The starting design was a nanobody modelled against a DUF6197 family protein from Mycobacterium marinum, lying across a largely hydrophobic surface of helices and strands. Nothing here was made or measured in a laboratory: structures and outcomes alike are predictions. Residues are numbered sequentially along each chain, without an antibody scheme.

Target sequence: MSENTAADVLQALSLAREFLGRQPELPKGEAFKWINHWPCLCIVAAITAVSPTSRIRDGALDATRRALPRRFSRIEDYNDQATISEARELLQRAKDHALAVRVA

Starting nanobody: QVQLVETGGGLVQPGGSLKLSCAASGSIGLDFLLGWYRQAPGKQRELVATMIGSSPINSEDSVKGRFTISRDNAKNTVYLQMNSLKPEDTAVYYCNAGRISDPRADYWGQGTQVTVSS

Folding the sequences together gives this model.
């Protein structure tokens, strides 16, 4: 069990953001797709893949959900309309939110 | 610095199974993209299975459903379970580990020969 869940949430968000930056596009309507021979993940799947426990995954997903633009309530809906650049910005905002909560 | 050493290759009959092991000298965490590649004579090296953090992903069509990547964090080891082997699977198999955040941190083993022949 992690002694510092907030730090692990930030790391999961950072790794997901870095991995998304290496893929050509986000899969739409599915968690995973081979695109140009690269194993591409949607936002939720990327966070899940780099989260060591369900507690850290859920924390990272919650931070991401809070960073969504107001018209979206679900990460999956945003994913299906987002570019890689927009998904990376979302994850950066999620990191900023998670960091602010930890400091407060 | 990570050193990778593959073991478990050998000669097997069609339809048989092998489990390859890749022992890492340094810690491989969820910040690594892990993979098994193969190279047959006269062909380019191709990805056969990958693991992104904790998520195993089989390669596309040629090995789909027959090969499974896994890891044992306590043993710092990556595995490739190969089932229903075919002569077309004959190749040198390589373990790869690349740090997700640093593409320059990319490590390869020396390879292990797998030969599928009756």

The binder's CDR2 occupied the middle of the site, reaching from Ala49 on a target helix to Phe32 and Trp34 on the strands. CDR1 met the target's Leu15, Trp38 and Pro52, CDR3 lay along the helix bearing Glu18, Phe19 and Arg22, and framework residues also leaned on Trp34. Each variant was built on, and compared with, the best design so far, called the baseline.

The first edit was p.Ile100Phe in CDR3, where the isoleucine rested against the target's Glu18 and Phe19 and its backbone hydrogen-bonded to Arg22. The variant ranked better and became the baseline. Phe100 kept the hydrogen bond and lay against target Phe19 and Val50, probably covering this nonpolar patch more fully with its ring.

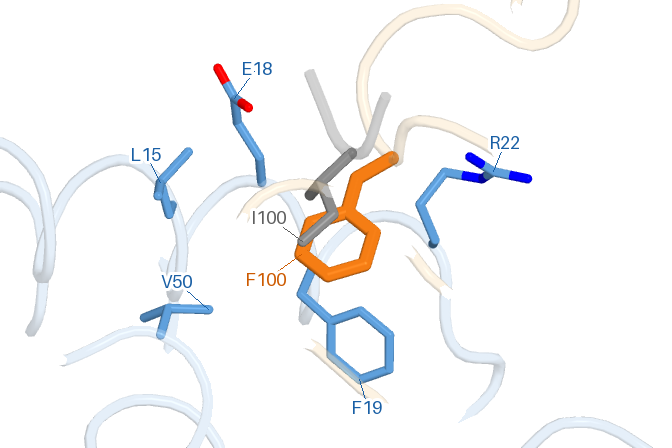
The p.Ile100Phe edit near target Leu15, Glu18, Phe19, Arg22 and Val50, with the old side chain gray, the new one orange and target residues blue. Each close-up shows one of several predicted models, with close polar atoms joined by dashes; the text goes by what most predictions agree on, which may be fewer bonds.

The next variant combined p.Leu30Phe, p.Ile52Thr, p.Ser55Pro and p.Arg99Asp. On the target, Leu30 had touched Val50 and Pro52, Ile52 had sat against Phe19, Pro39 and Leu41, Ser55 had met Ala49, and Arg99 had only grazed Arg22. It came out far behind in the prediction, with no reliable placement on the target. A smaller, polar residue at 52 or a proline constraining CDR2 could be responsible, but the edits cannot be separated.

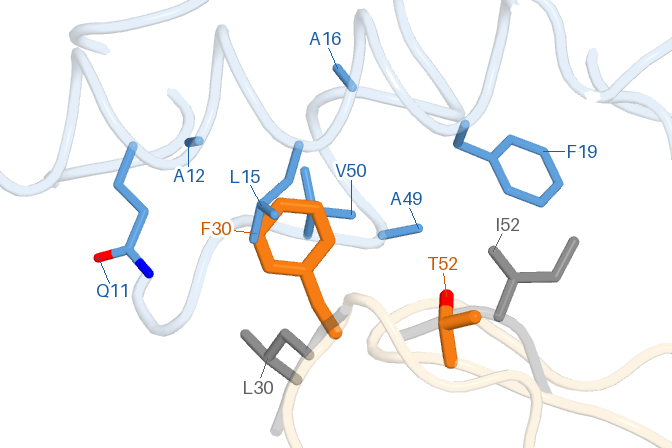
The p.Ile52Thr and p.Leu30Phe edits, overlaid on the baseline pose near target Leu15, Phe19, Ala49 and Val50.

The same Leu30, Ile52 and Ser55, which between them covered the target from Phe19 to Pro52, were then changed by p.Leu30Gly, p.Ile52Phe and p.Ser55Leu. The predicted effect was strongly negative, and the binding mode became uncertain. Glycine removes a hydrophobic side chain altogether, while a rigid ring may fit poorly in the space isoleucine filled.

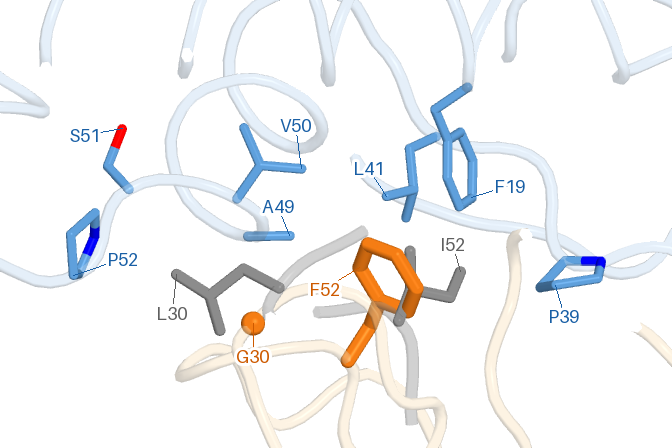
The p.Ile52Phe and p.Leu30Gly edits among target Phe19, Pro39, Leu41, Val50 and Pro52.

With p.Asn58Ile and p.Ser101Thr, the changes fell on peripheral residues: Asn58 in CDR2 had brushed the target's Trp34, and Ser101 in CDR3 its Glu18 and Arg22. This pair came out ahead and was carried forward. Thr101 settled against target Glu18 and the neighbouring Phe100 gained target Leu15, whereas Ile58 made no lasting contact. Threonine's extra methyl may have seated CDR3 more snugly, though neither edit was tried alone.

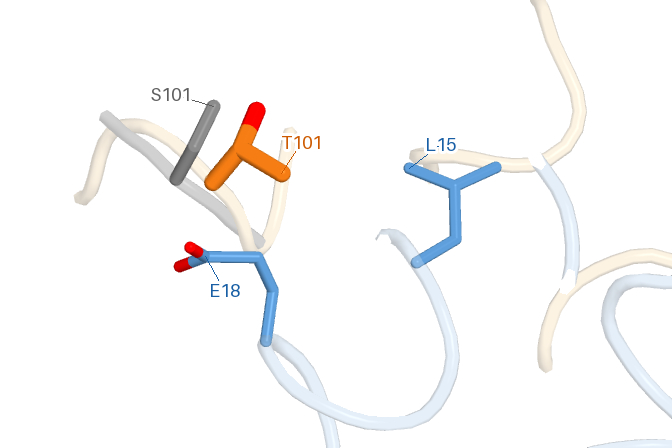
The p.Ser101Thr edit beside target Leu15 and Glu18.

On its own, p.Ser55Ile replaced the CDR2 serine that lay against the target's Ala49. The ranking hardly moved, and the edit was not kept. Ile55 reached target Ala45 as well as Ala49, and the binder's Ser54 gained a hydrogen bond to the backbone of target Thr48. There was evidently room for a larger side chain, but the added contacts brought no clear predicted benefit.

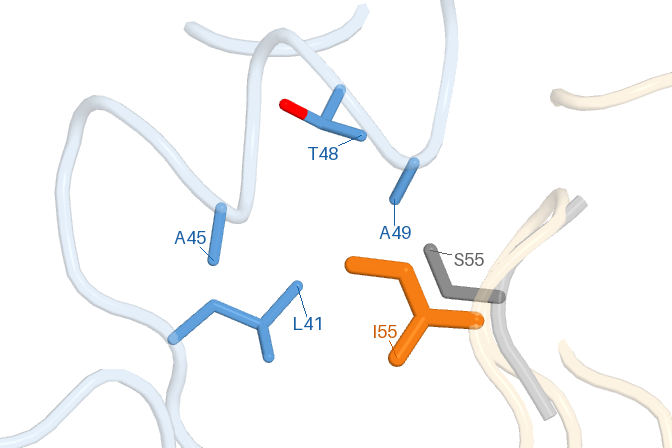
The p.Ser55Ile edit near target Leu41, Ala45, Thr48 and Ala49.

Next came p.Leu33Asn with p.Ser54Asp. Leu33 in CDR1 had rested on the target's Trp38 and Pro39, and Ser54 had hydrogen-bonded to the backbone of its Ala49, partly through its own main chain. The variant ranked far worse and could not be placed with confidence. Asparagine is a poor match for nonpolar rings, and a charged aspartate cannot donate a side-chain hydrogen bond to a carbonyl, so either could have hurt.

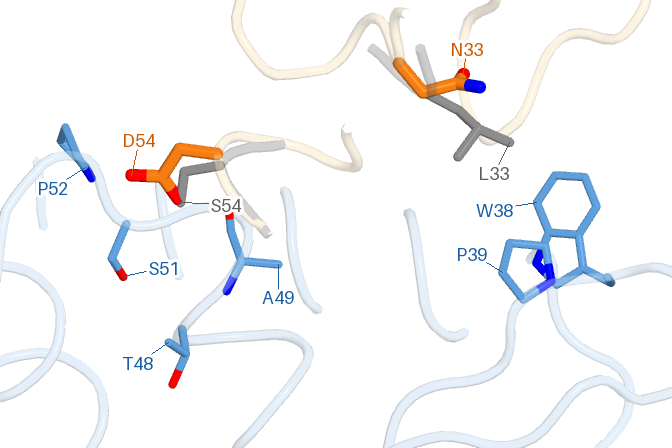
The p.Ser54Asp and p.Leu33Asn edits, overlaid on the baseline pose near target Trp38, Pro39, Ala49 and Ser51.

Another variant carried p.Leu30Val, p.Asp31Val, p.Phe100Asp and p.Thr101Arg. In CDR1, Leu30 had touched target Val50 and Pro52, and Asp31 target Leu15; in CDR3, Phe100 had covered target Leu15, Glu18 and Phe19 while bonding to Arg22, with Thr101 against Glu18. The prediction put it far behind, without a dependable pose. Aspartate at 100 is the natural suspect, since it would bring a charge onto a hydrophobic patch beside a glutamate.

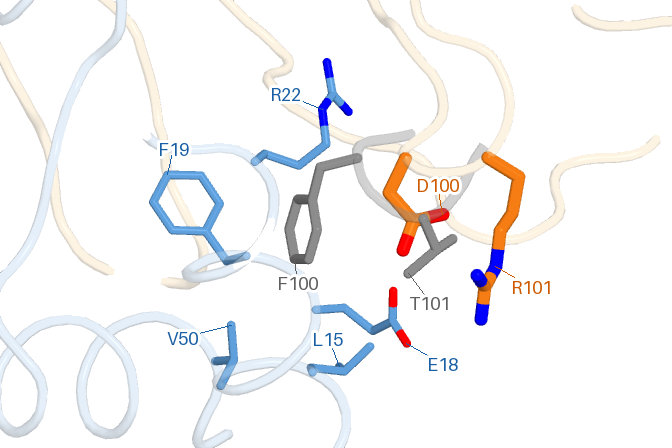
The p.Phe100Asp and p.Thr101Arg edits, overlaid on the baseline pose near target Leu15, Glu18, Phe19 and Arg22.

The edits p.Leu30Phe and p.Ile52Thr then returned, joined by p.Ser55Thr and p.Ile57Arg. Besides the contacts of Leu30, Ile52 and Ser55 already described, this involved Ile57, which had lain against the target's Phe32 and Trp34. The effect on predicted binding was strongly negative, and no convincing complex emerged. Both variants with Phe30 and Thr52 fared alike, which casts suspicion on that pair without clearing the arginine.

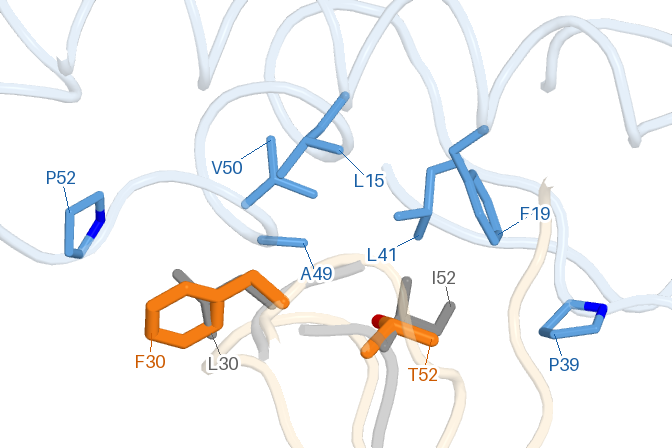
The p.Ile52Thr and p.Leu30Phe edits, overlaid on the baseline pose near target Phe19, Pro39, Leu41, Val50 and Pro52.

Within CDR2, p.Ile52Met, p.Ser54Asn and p.Ile57Leu were tried together. Ile52 had sat against target Phe19, Pro39 and Leu41, Ser54 had bonded to Ala49, and Ile57 had touched the target's Phe32 and Trp34. The variant ranked worse. Met52 traded Pro39 for Ala49, Asn54 kept only the main-chain bond to Ala49, and Leu57 left Trp34 while gaining Pro39 and Leu41. The loop still engaged the target, but perhaps fitted less well.

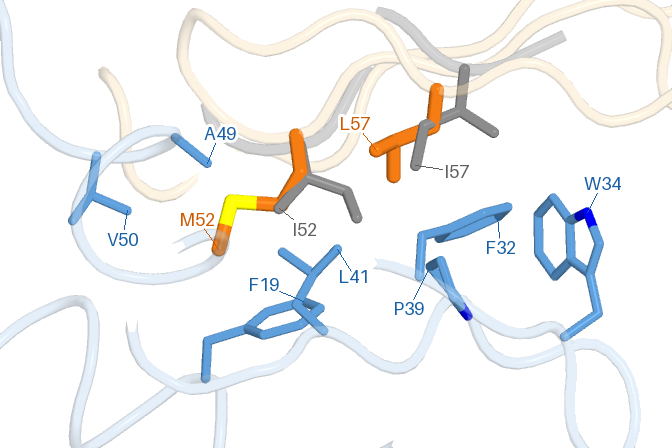
The p.Ile52Met and p.Ile57Leu edits among target Phe19, Phe32, Trp34, Pro39, Leu41 and Ala49.

Then p.Ile52Met was made alone, replacing the isoleucine against target Phe19, Pro39 and Leu41. It came out far behind, and the model no longer gave a trustworthy pose. In this background the branched isoleucine may have braced the loop better than a flexible methionine could. The milder loss in the preceding variant suggests that Asn54, Leu57 or both had partly compensated.

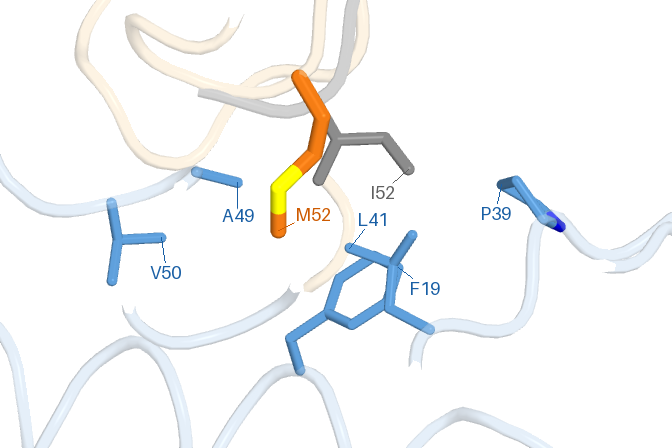
The p.Ile52Met edit near target Phe19, Pro39, Leu41, Ala49 and Val50.

A further CDR2 variant joined p.Ile52Glu, p.Gly53Val, p.Ser54Leu and p.Ser59Phe. Ile52 had held its hydrophobic site, Gly53 had skimmed the target's Ala49, Ser54 had bonded to that alanine, and Ser59 had touched target Trp34. It ranked far worse, with its position unresolved. Burying a glutamate among nonpolar groups is usually costly, and the added bulk at 53 and 54 may also have crowded the target helix.

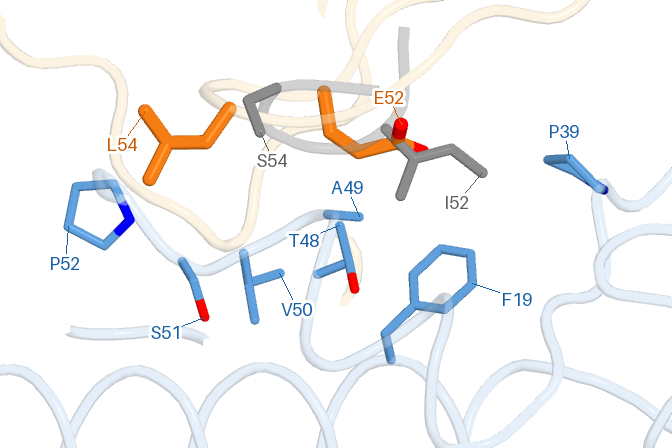
The p.Ile52Glu and p.Ser54Leu edits, overlaid on the baseline pose near target Phe19, Pro39, Ala49 and Ser51.

All three CDRs changed with p.Leu33His, p.Gly53Tyr, p.Ile57Leu and p.Phe100Leu. On the target, Leu33 had met Trp38 and Pro39, Gly53 had just reached Ala49, Ile57 had met Phe32 and Trp34, and Phe100 had lain along the helix from Leu15 to Arg22. The predicted effect was strongly negative, leaving no credible pose to inspect. Tyrosine in place of glycine was the most drastic change, although a polar histidine at 33 or the loss of the ring at 100 could have contributed.

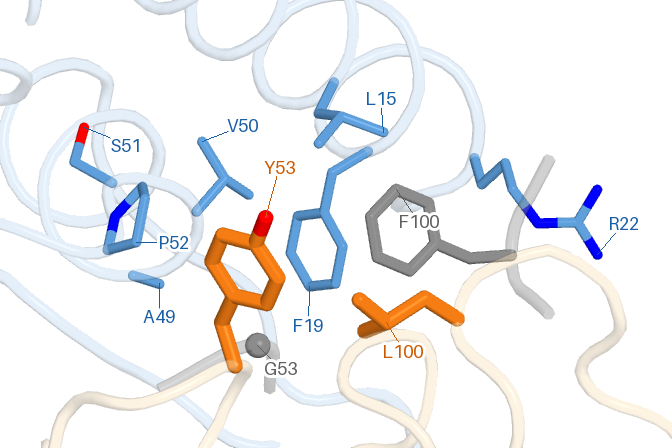
The p.Phe100Leu and p.Gly53Tyr edits near target Leu15, Phe19, Arg22, Ala49 and Pro52.

The edit p.Ser54Gly removed the side chain of the serine that bonded to the backbone of target Ala49. The variant came out level with the baseline, which stayed as it was. Gly54 preserved the bond between the two main chains, suggesting that this bond mattered more than the serine hydroxyl.

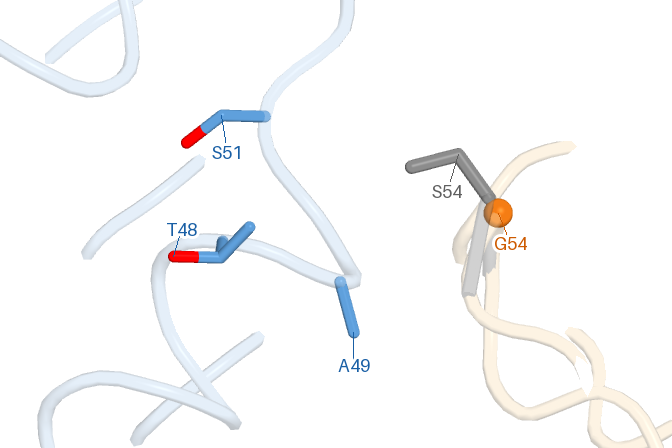
The p.Ser54Gly edit beside target Thr48, Ala49 and Ser51.

Next, p.Asp31Met, p.Ser54Leu, p.Ser55Glu and p.Thr101Val were combined. Asp31 had touched the target's Leu15, Ser54 and Ser55 its Ala49, and Thr101 its Glu18. This set fell far behind in the prediction. The nanobody shifted: Met31 found no steady partner, Leu54 lost the hydrogen bonds to Ala49, Glu55 moved to target Thr48, and the backbone of Val101 bonded to target Arg22. The binder's Leu30, Leu33 and Leu47 also lost target Val50, Trp38 and Trp34, respectively. Fresh contacts from its Ile52 and Pro103 apparently could not make up for that displacement.

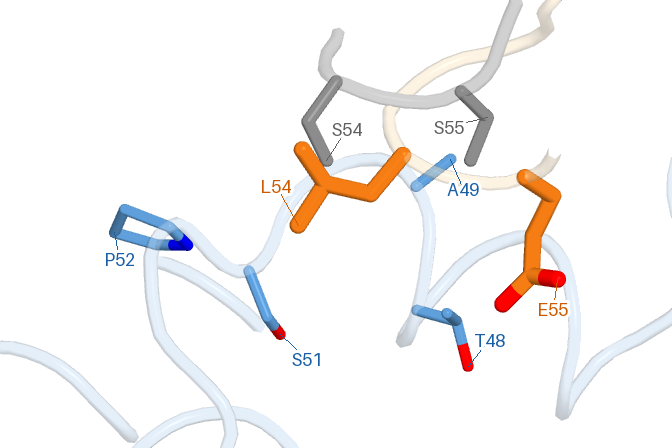
The p.Ser54Leu and p.Ser55Glu edits near target Thr48, Ala49, Ser51 and Pro52.

The following variant brought together p.Phe32Tyr, p.Ile57Leu and p.Ser59Lys. The binder's own Phe32 had made no consistent contact, while Ile57 had touched the target's Phe32 and Trp34, and Ser59 that same tryptophan. It ranked better and became the baseline. Tyr32 remained free of steady contacts, Leu57 kept only the target's Phe32, and Lys59 lay against Trp34. A lysine's long chain and charge can both suit an indole ring, but the contacts do not really explain the gain.

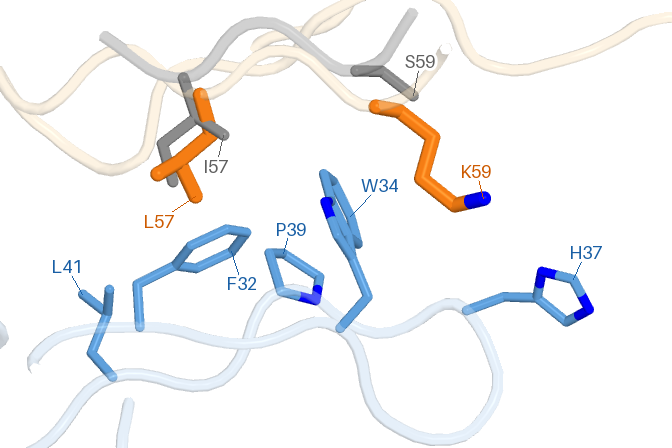
The p.Ile57Leu and p.Ser59Lys edits near target Phe32, Trp34, His37, Pro39 and Leu41.

On that baseline came p.Ile52Met, p.Ser54Asn, p.Ser55Ile and p.Gly98Leu. Ile52 had sat against target Phe19, Pro39 and Leu41, Ser54 and Ser55 had engaged target Ala49, and Gly98 in CDR3 had had no regular partner. The predicted effect was positive, and the whole set was kept. Met52 lay against target Phe19 and Ala49, Asn54 retained the main-chain bond and added one to the backbone of target Ser51, Ile55 covered target Ala45 and Ala49, and Leu98 reached target Trp38. The binder's Leu33 and Leu57 both picked up target Pro39, and Leu57 regained Trp34. Methionine, so damaging alone, may have been accommodated because its neighbours covered the proline it had left. The new leucine against Trp38 plausibly helped too, though no variant isolated it.

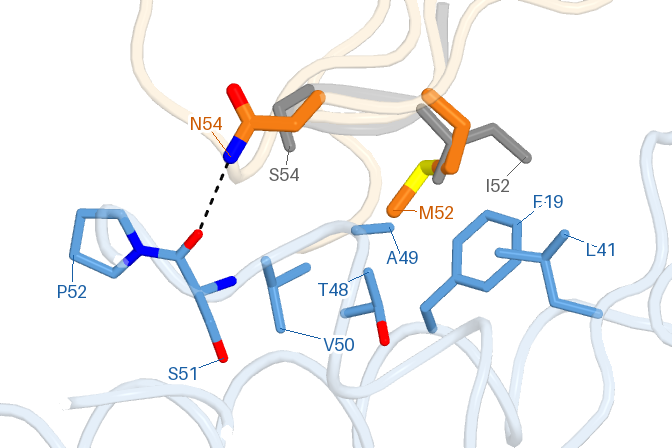
The p.Ile52Met and p.Ser54Asn edits near target Phe19, Leu41, Ala49 and Ser51.

The single edit p.Gly53Leu added a side chain where the glycine had only skimmed the target's Ala49. It ranked far worse. Leu53 reached target Pro52, but CDR1 rearranged, with Leu30 leaving target Val50 for Leu15 and Asp31 losing Leu15. New contacts from the binder's Leu33 and Asn54 did not rescue it. The loop probably needs glycine's small size or backbone freedom here, consistent with the poor showing of the variants containing Val53 and Tyr53.

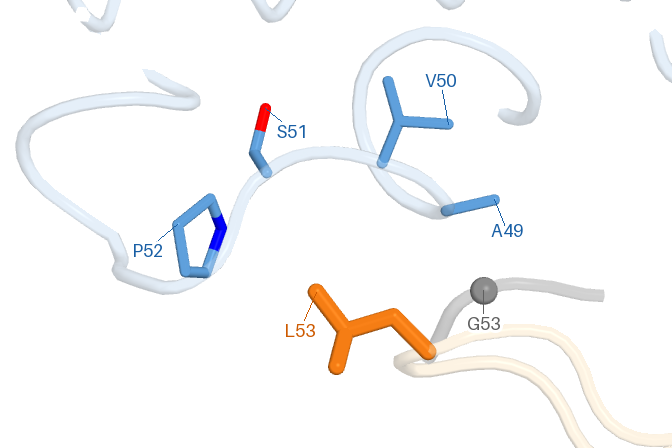
The p.Gly53Leu edit beside target Ala49, Val50, Ser51 and Pro52.

The pair p.Leu33Phe and p.Leu98Glu replaced leucines that both touched the target's Trp38, with Leu33 also on its Pro39. The variant came out far behind. Phe33 kept Trp38 but exchanged Pro39 for target Phe19, and Glu98 left Trp38 to form a salt bridge with target Arg22. The binder's Thr50 also lost Pro39, while Met52 gained target Leu41. The salt bridge seems to have been poor compensation for uncovering the tryptophan and proline.

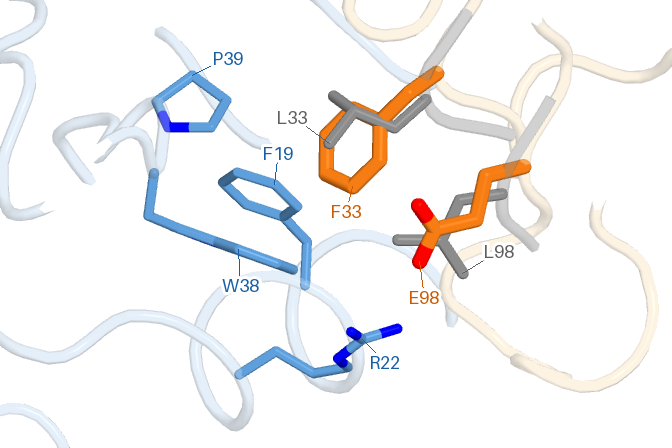
The p.Leu33Phe and p.Leu98Glu edits among target Phe19, Arg22, Trp38 and Pro39.

The best design overall was thus the baseline established when Leu98 came in. It carried p.Phe32Tyr, p.Ile52Met, p.Ser54Asn, p.Ser55Ile, p.Ile57Leu, p.Asn58Ile, p.Ser59Lys, p.Gly98Leu, p.Ile100Phe and p.Ser101Thr, and ranked far better than the start. Its confidently predicted interface also included a hydrogen bond from the backbone of Ile58 to target Trp34, and Pro103 against target Arg22.

Final nanobody: QVQLVETGGGLVQPGGSLKLSCAASGSIGLDYLLGWYRQAPGKQRELVATMMGNIPLIKEDSVKGRFTISRDNAKNTVYLQMNSLKPEDTAVYYCNALRFTDPRADYWGQGTQVTVSS

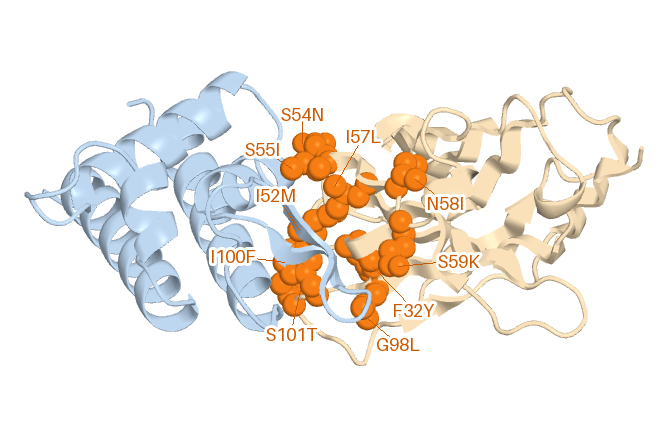
The whole final complex, with the target pale blue, the binder pale orange and the side chains that differ from the start as orange spheres.

For this target, the predictions favor broad hydrophobic coverage, held in register by backbone hydrogen bonds. The clearest single gain was an aromatic ring at binder position 100, over target Leu15 and Phe19. The better designs kept leucine at 30 against target Val50 and Pro52, and the best had leucines at 33, 57 and 98 covering the strands around target Trp34, Trp38 and Pro39, with lysine at 59 beside Trp34. Binder position 52 appears to need an aliphatic side chain against target Phe19: isoleucine, or methionine only with suitable neighbours. Position 53 is best left as glycine, and 54 should preserve the main-chain bond to target Ala49, as serine, glycine and asparagine did. The predictions disfavor bulk at 53 and, less certainly because those edits came in groups, leucine or aspartate at 54, polar or charged residues at 33, 52 and 100, and giving up nonpolar coverage for a salt bridge.